Interviewer: The starting design is a 68-residue minibinder against V-type ATP synthase subunit E from the Parcubacteria group.

Target: MSDTLIQKIEQDAAAEIAEIKAAGTAKVEAIQRETDMAVVALKENYLSALKKRQSQNELVAVSKAKQAGKIALQGTKRSLINDLFAETQTALVEQDSSSYTAFFGKNAASILPKSITVVKVTAPTARLEETKDILTMLGLSGEVVADTHLKAGFILHALDGVYDITLDRLVGEKRALLEMEIVRKLLA

Starting binder: MSKKEKEEKKKLKEVAKVIKKIRKLIKKAKENGDLDPKELRDALIEFLWLIFSGPPDFFDEVEKLLDE

Backbone model:
Amino acid sequence: MSDTLIQKIEQDAAAEIAEIKAAGTAKVEAIQRETDMAVVALKENYLSALKKRQSQNELVAVSKAKQAGKIALQGTKRSLINDLFAETQTALVEQDSSSYTAFFGKNAASILPKSITVVKVTAPTARLEETKDILTMLGLSGEVVADTHLKAGFILHALDGVYDITLDRLVGEKRALLEMEIVRKLLA
Amino acid sequence: MSKKEKEEKKKLKEVAKVIKKIRKLIKKAKENGDLDPKELRDALIEFLWLIFSGPPDFFDEVEKLLDE
Repeated sequence: MSDTLIQKIEQDAAAEIAEIKAAGTAKVEAIQRETDMAVVALKENYLSALKKRQSQNELVAVSKAKQAGKIALQGTKRSLINDLFAETQTALVEQDSSSYTAFFGKNAASILPKSITVVKVTAPTARLEETKDILTMLGLSGEVVADTHLKAGFILHALDGVYDITLDRLVGEKRALLEMEIVRKLLA
Repeated sequence: MSKKEKEEKKKLKEVAKVIKKIRKLIKKAKENGDLDPKELRDALIEFLWLIFSGPPDFFDEVEKLLDE
């Protein structure tokens, strides 16, 4: 009787252990499958988004020389490109003082004539000191006035005209062509 | 200027490296679905950064690289 009772207890325990092991194995396998599917889905989503955007942009990109219409971009490619440009512009706005000064100083040097008489400079409120530093590096002096509508760069008012060294101008001049080149020649 | 020309050539080499990296990433994605989305995103941002940090007519030279 006690051997039969012990055997039943051992059989019930063995069945319970087997059930726990099976449940654990199934859980590990489910987690592994979920992880693998998440990786595949991420890859497929990126590839599918790129392919969909490429297909739409191939219809539009055919017309770069056809040419006037290419700026009317497909919504999905536009969304990806908008995110990239937004992040790049944010990084350019939020540079530390030395990087900001070097970046806009270099751009200013490439745009400004060698001999210039500064009347006034307008700059973002947060960048007045950096803008003064840029003028000093260029061998220039002038009043630097805050402009709450500027995010980065500056506008230089000289006797001979107005020089726009703003981030908005820099990006705006190149964006449409650059978007098309990225989609056609890098993401194709 | 020789100094400006040297700097521009150095930046063009950096752009060429990034273009090659992006194309390699896209090729791997097309061939076997192996795409690291962070690596692609970082490379595209670096590409944009190099374009905007260059001189005003730099884009014409970059366009030639893209055509290769």

How does it sit?

Designer: All structures and outcomes here are computational predictions, not measured results. The binder has three helices. Helix 2 lays Leu44, Ile45, Leu48, Trp49 and Phe52 along a largely nonpolar surface that includes target Leu84, Phe85, Thr88 and Leu92, while its Arg41 pairs with target Glu87. Helix 1 meets the target's C-terminal end, and helix 3 runs beside target Leu177 through Leu186.

Interviewer: What does I22L/L48K/E63L do?

Designer: It is expected to reduce affinity sharply, and no reliable pose emerges. Binder Leu48 normally rests against target Leu84, Phe85 and Thr88, where burying a charged lysine is probably costly. The substitutions in helices 1 and 3 may also contribute.

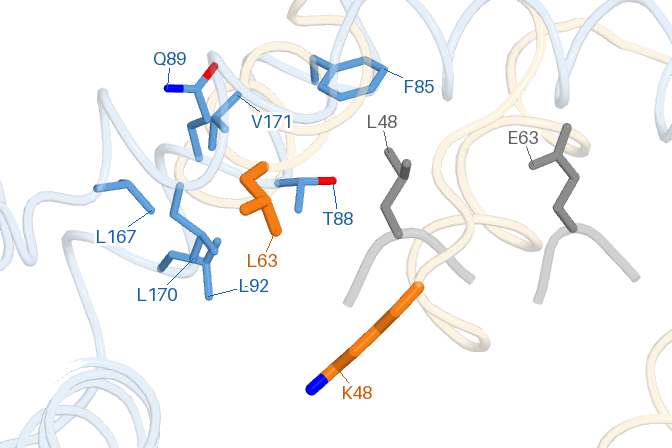
L48K and E63L on the earlier pose, with target Phe85, Thr88 and Leu92; old side chains are gray, new ones orange and target residues blue. Dashes in these pictures mark polar contacts in a single prediction; the discussion ignores those that don't recur across predictions.

Interviewer: And R23Q/A29V/W49N?

Designer: The calculation strongly disfavors it and cannot place the binder with confidence. Binder Trp49 covers target Leu92 and Gln95, and binder Arg23 hydrogen-bonds to the backbone of target Lys185. The shorter replacements plausibly fall short of both sites.

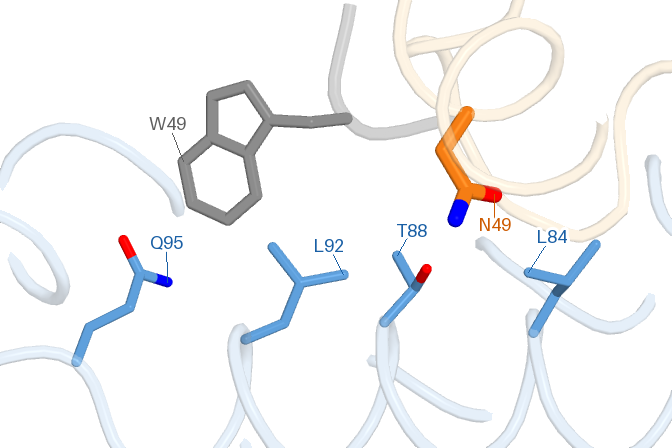
W49N overlaid on the earlier pose, near target Thr88, Leu92 and Gln95.

Interviewer: What about A29E/L40I/D67Q?

Designer: The modelled interface deteriorates. Binder Asp67, in helix 3, forms a salt bridge with target Lys185, which neutral glutamine only grazes. Binder Arg23 also loses its hydrogen bond. Those losses may explain the result, although the other two substitutions, which lack steady target contacts, could act indirectly.

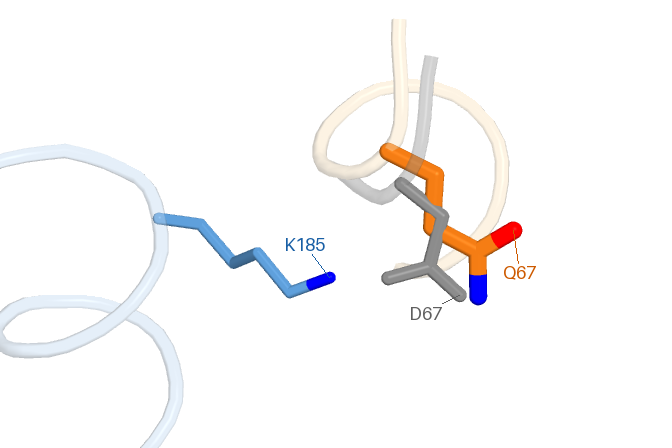
D67Q beside target Lys185.

Interviewer: How does I26R/L48F/E63A fare?

Designer: It is predicted to be highly deleterious, leaving the pose uncertain. Binder Ile26, in helix 1, lies against target Leu187, an unpromising partner for arginine. Phenylalanine keeps binder position 48 hydrophobic but may be too bulky.

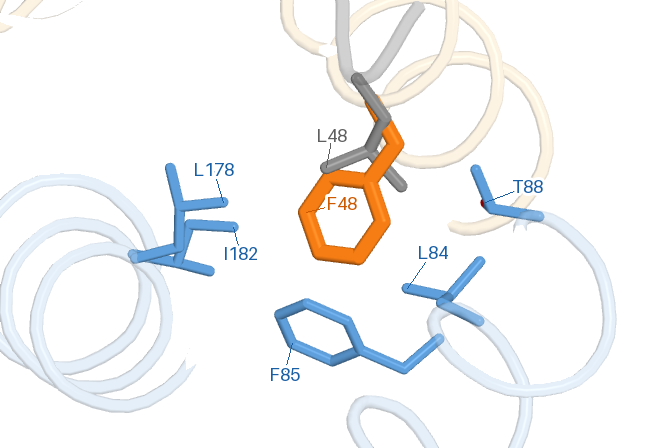
L48F among target Leu84, Phe85, Thr88, Leu178 and Ile182.

Interviewer: And P37Y/F47Y/L48F, all in helix 2?

Designer: This too is expected to hurt badly, with no dependable pose. Binder Phe47 contacts target Ile182 and Leu186, so tyrosine may bury an unpaired hydroxyl. L48F again comes under suspicion, but neither variant isolates it.

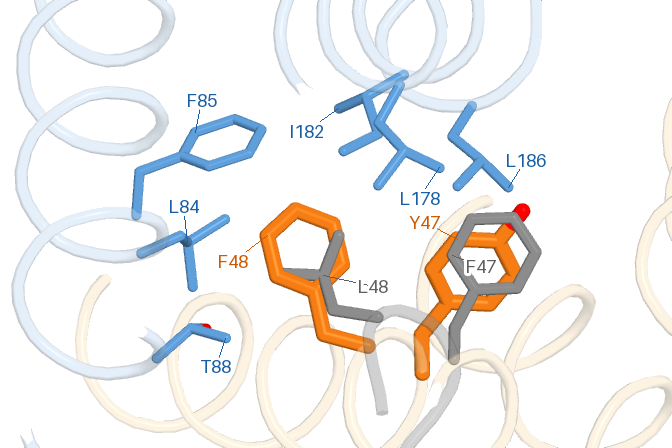
L48F and F47Y with target Leu84, Phe85, Ile182 and Leu186.

Interviewer: What happens with I45L/F52L?

Designer: The modelled interface improves greatly, and this becomes the incumbent, the design that further substitutions build on. Binder Leu45 keeps the contacts with target Leu84 and Glu87. Binder Leu52 retains target Phe85, Thr88 and Leu178 but gives up Val171 and Lys174. Meanwhile, binder Arg41 gains target Leu84, and Pro56, in the binder's loop, gains target Asn107. Perhaps the helix seats better with these leucines, though their contributions cannot be separated.

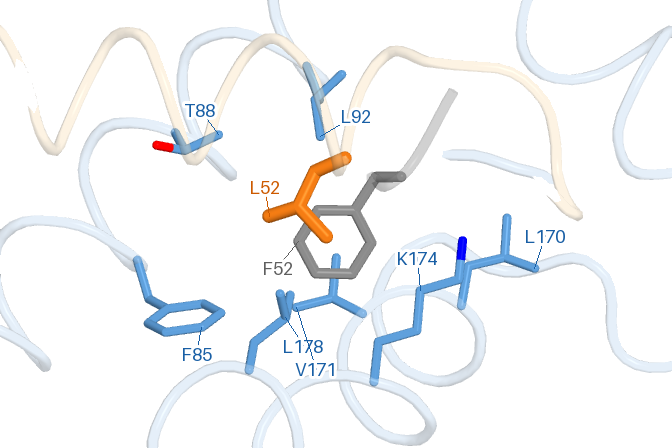
F52L with target Phe85, Thr88, Val171, Lys174 and Leu178.

Interviewer: What does L48D/I51D do?

Designer: It is expected to reduce affinity severely, and the binder has no settled placement. Binder Leu48 faces target Leu84 and Phe85, and Ile51 faces target Leu178. Carboxylates there would probably shed water without finding compensating partners.

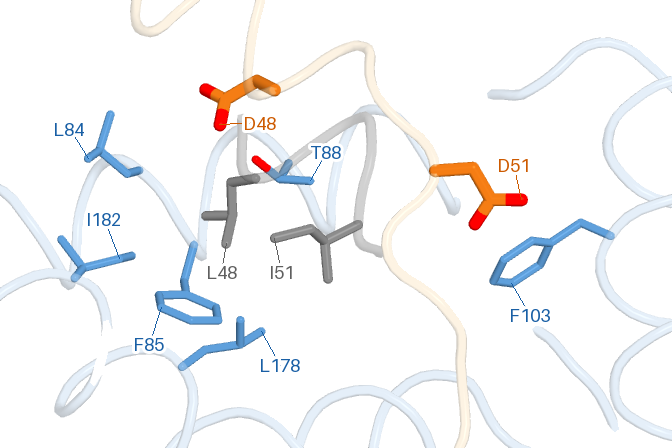
L48D and I51D on the earlier pose, near target Leu84, Phe85 and Leu178.

Interviewer: And R23Q/R41N/L52Y?

Designer: That variant is heavily disfavored by the calculation, with no trustworthy pose. It removes the binder arginines that engage the target's Lys185 backbone and Glu87 side chain. It also puts a large, polar-tipped ring where leucine meets target Phe85 and Leu178. Any of these could matter.

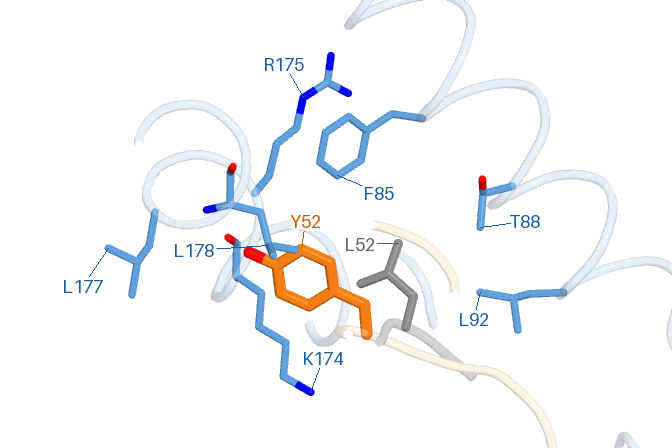
L52Y superimposed on the earlier pose, with target Phe85, Thr88 and Leu178.

Interviewer: What about F59M alone?

Designer: It is expected to enhance affinity and is carried forward. In helix 3, methionine keeps the ring's contacts with target Leu177 and Leu178 and adds Lys174. Its flexible chain may follow this surface more closely. Packing also shifts elsewhere: binder Leu52 reaches target Lys174, binder Leu40 replaces Leu44 against target Leu187, and binder Leu48 leaves target Thr88.

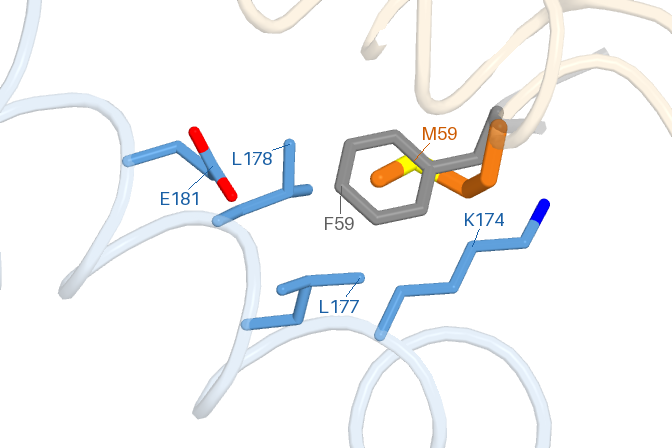
F59M beside target Lys174, Leu177, Leu178 and Glu181.

Interviewer: How does R41A/I51V compare?

Designer: It is predicted to be very deleterious, and no convincing complex forms in the model. Binder Arg41 lies along target Leu80 and Leu84 while pairing with Glu87, and alanine has neither that reach nor that charge. Valine also trims the side chain facing target Leu178.

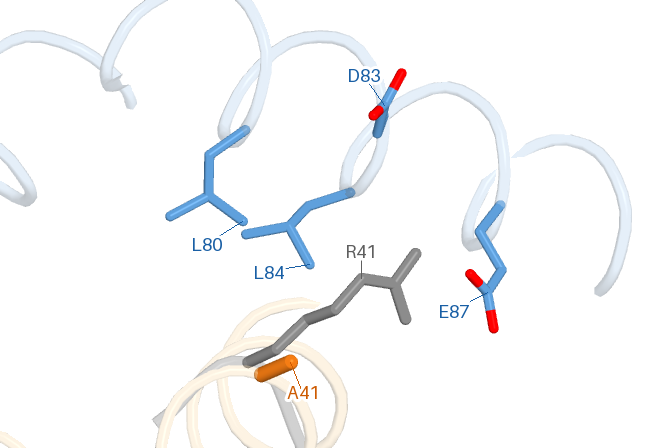
R41A on the earlier pose, with target Leu80, Asp83, Leu84 and Glu87.

Interviewer: And I26W/L44Y?

Designer: The pair is expected to hurt greatly, leaving the pose unresolved. Binder Ile26 contacts target Leu187, and binder Leu44 contacts target Leu84. Large aromatic rings may overcrowd sites that aliphatic side chains already fill.

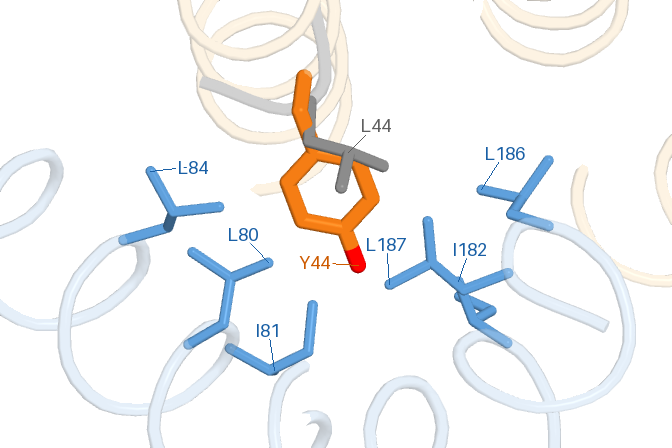
L44Y among target Leu80, Leu84, Ile182 and Leu187.

Interviewer: What comes of K11R/I51T/E63F?

Designer: It is predicted to be beneficial and becomes the incumbent. Binder Glu63 touches target Leu177 but sits near Glu181, another negative charge. Phenylalanine removes that pairing and lies against target Leu177, Leu178 and Glu181, a plausible source of the gain, though not an isolated one. Binder Thr51 keeps the contact with target Leu178, and position 11 has no steady contact before or after. Among other shifts, binder Leu48 gains target Leu178 while binder Met59 loses target Leu177.

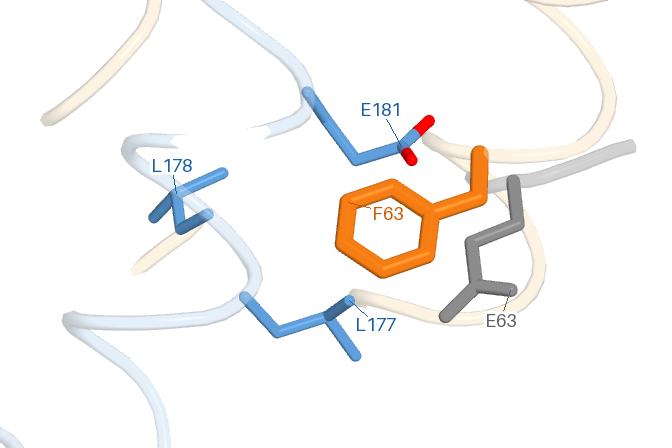
E63F with target Leu177, Leu178 and Glu181.

Interviewer: What about E8T/R41H?

Designer: It is predicted to be neutral, so the incumbent stays. Binder His41 loses target Leu80, keeps Leu84 and makes a hydrogen bond to Glu87 in place of the salt bridge. That may preserve enough of arginine's role. Binder position 8 makes no lasting target contact.

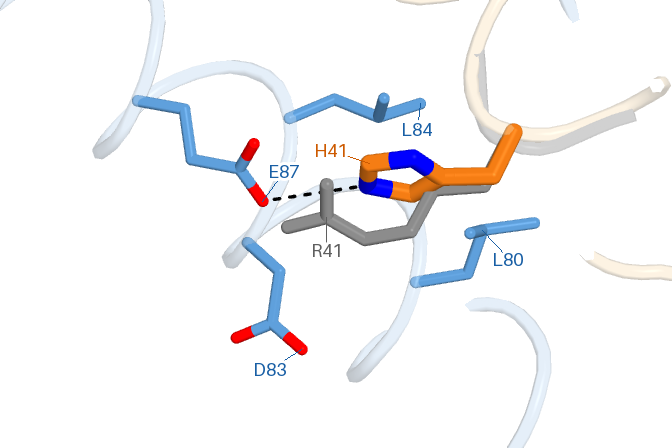
R41H near target Leu80, Leu84 and Glu87.

Interviewer: And K21R/R41H?

Designer: Expected affinity is again about unchanged, and the variant is not adopted. Binder position 21 has no steady partner on the target, and histidine makes the same contacts. This suggests that a salt bridge at binder position 41 is dispensable if packing and a polar link remain.

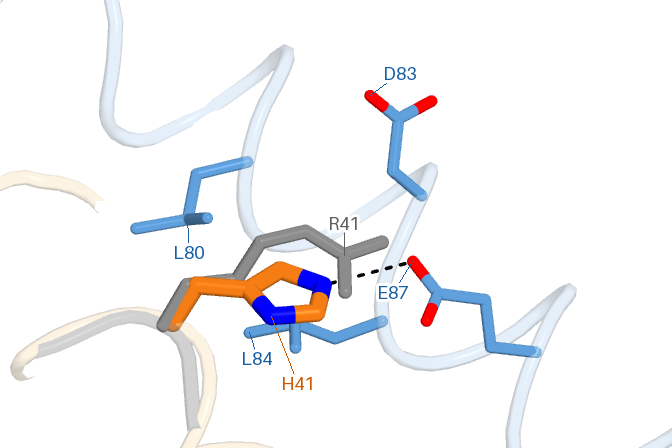
R41H with target Leu80, Asp83, Leu84 and Glu87.

Interviewer: How does L48I/L52R do?

Designer: The modelled interface deteriorates markedly. Binder Ile48 keeps target Leu84 and Phe85 and adds Thr88, but loses Leu178 and Ile182. Binder Arg52 abandons leucine's site among target Phe85, Thr88, Lys174 and Leu178, merely brushing Leu92 and Phe103. Both of the replaced leucines span two stretches of target helix, and losing those bridges probably matters.

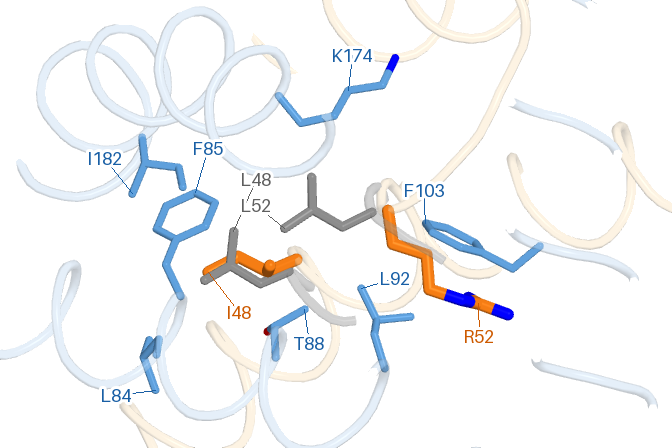
L48I and L52R with target Leu84, Phe85, Leu92, Phe103 and Ile182.

Interviewer: And L52N/L66K?

Designer: The calculation disfavors it by a wide margin, and the binder shifts. Its Asn52 leaves the leucine site to hydrogen-bond with target Phe103 and Asn107. Binder Leu66 rests on target Lys185 and Leu186, whereas lysine hardly reaches Lys185, perhaps through charge repulsion. Binder Ile19 and Ile22 also lose target Leu186. The new hydrogen bonds apparently cannot repay the lost packing.

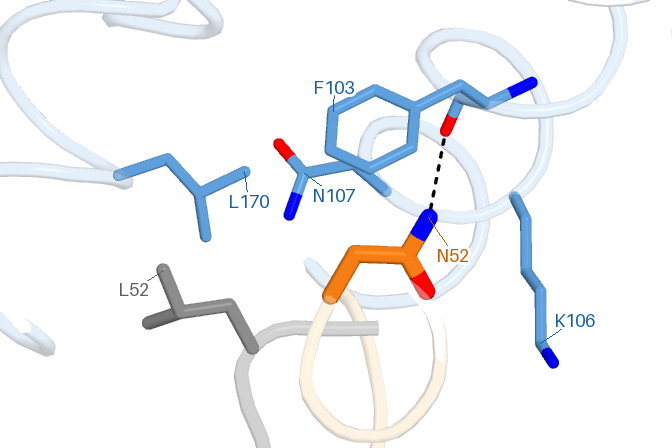
L52N, with the old binder laid onto the new pose, near target Phe103, Lys106 and Asn107.

Interviewer: What does E39A do?

Designer: It is expected neither to help nor to hurt, and the incumbent stands. Neither side chain at this helix 2 position steadily touches the target.

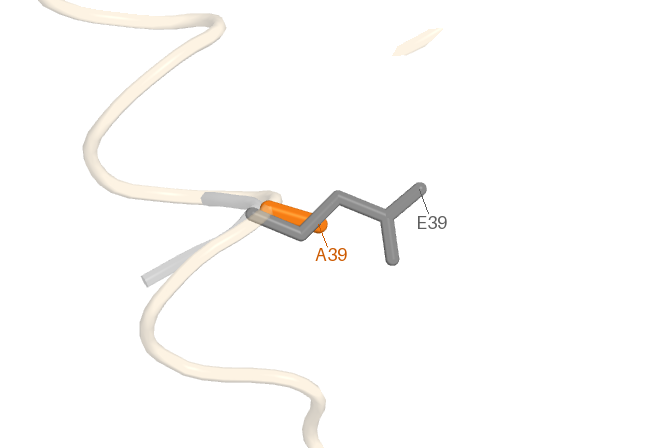
E39A, with no target residue close enough to draw.

Interviewer: And S53D/M59F?

Designer: It is expected to reduce affinity substantially, with no reliable pose. Binder Ser53 skims target Leu92 and Phe103, nonpolar neighbors that may suit aspartate poorly. M59F reverses a favored substitution beside target Lys174 and Leu178. Earlier designs accommodate Phe59, so the aspartate is suspect, but the ring might also crowd the binder's newer Phe63.

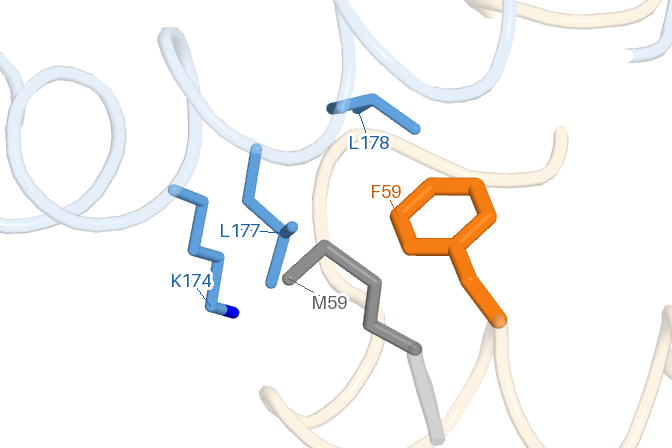
M59F on the earlier pose, beside target Lys174, Leu177 and Leu178.

Interviewer: Which design comes out best overall?

Designer: The one carrying K11R/I45L/I51T/F52L/F59M/E63F. The calculation favors it strongly over the start, and its interface is confidently predicted.

Final binder: MSKKEKEEKKRLKEVAKVIKKIRKLIKKAKENGDLDPKELRDALLEFLWLTLSGPPDFMDEVFKLLDE

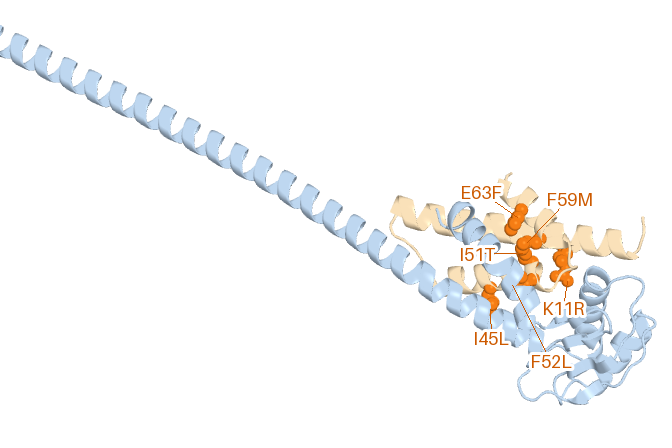
The final complex, with the target pale blue, the binder pale orange and side chains that differ from the start as orange spheres.

Interviewer: So what does this target want from a binder?

Designer: The predictions favor a closely fitted hydrophobic center. Binder leucines at 48 and 52 bridge target Phe85 and Leu178, supported by leucines at 44 and 45 and aromatic rings at 47 and 49. Binder position 51 accommodates isoleucine or threonine. On helix 3, the favored combination is flexible methionine at 59 and phenylalanine, in place of an acid, at 63. Binder Ile19, Ile22, Ile26 and Leu66 cover target Leu186 and Leu187.

At the edges, the favored designs keep binder Arg23 and Asp67 engaging target Lys185, and a residue at 41, arginine or histidine, that both touches target Leu84 and bonds with Glu87.

The predictions argue against charged or strongly polar residues at binder positions 48 and 52, and against large rings at 26, 44, 48 and 52. Most of those warnings come from combined substitutions, so they are firmer as a pattern than for any single residue.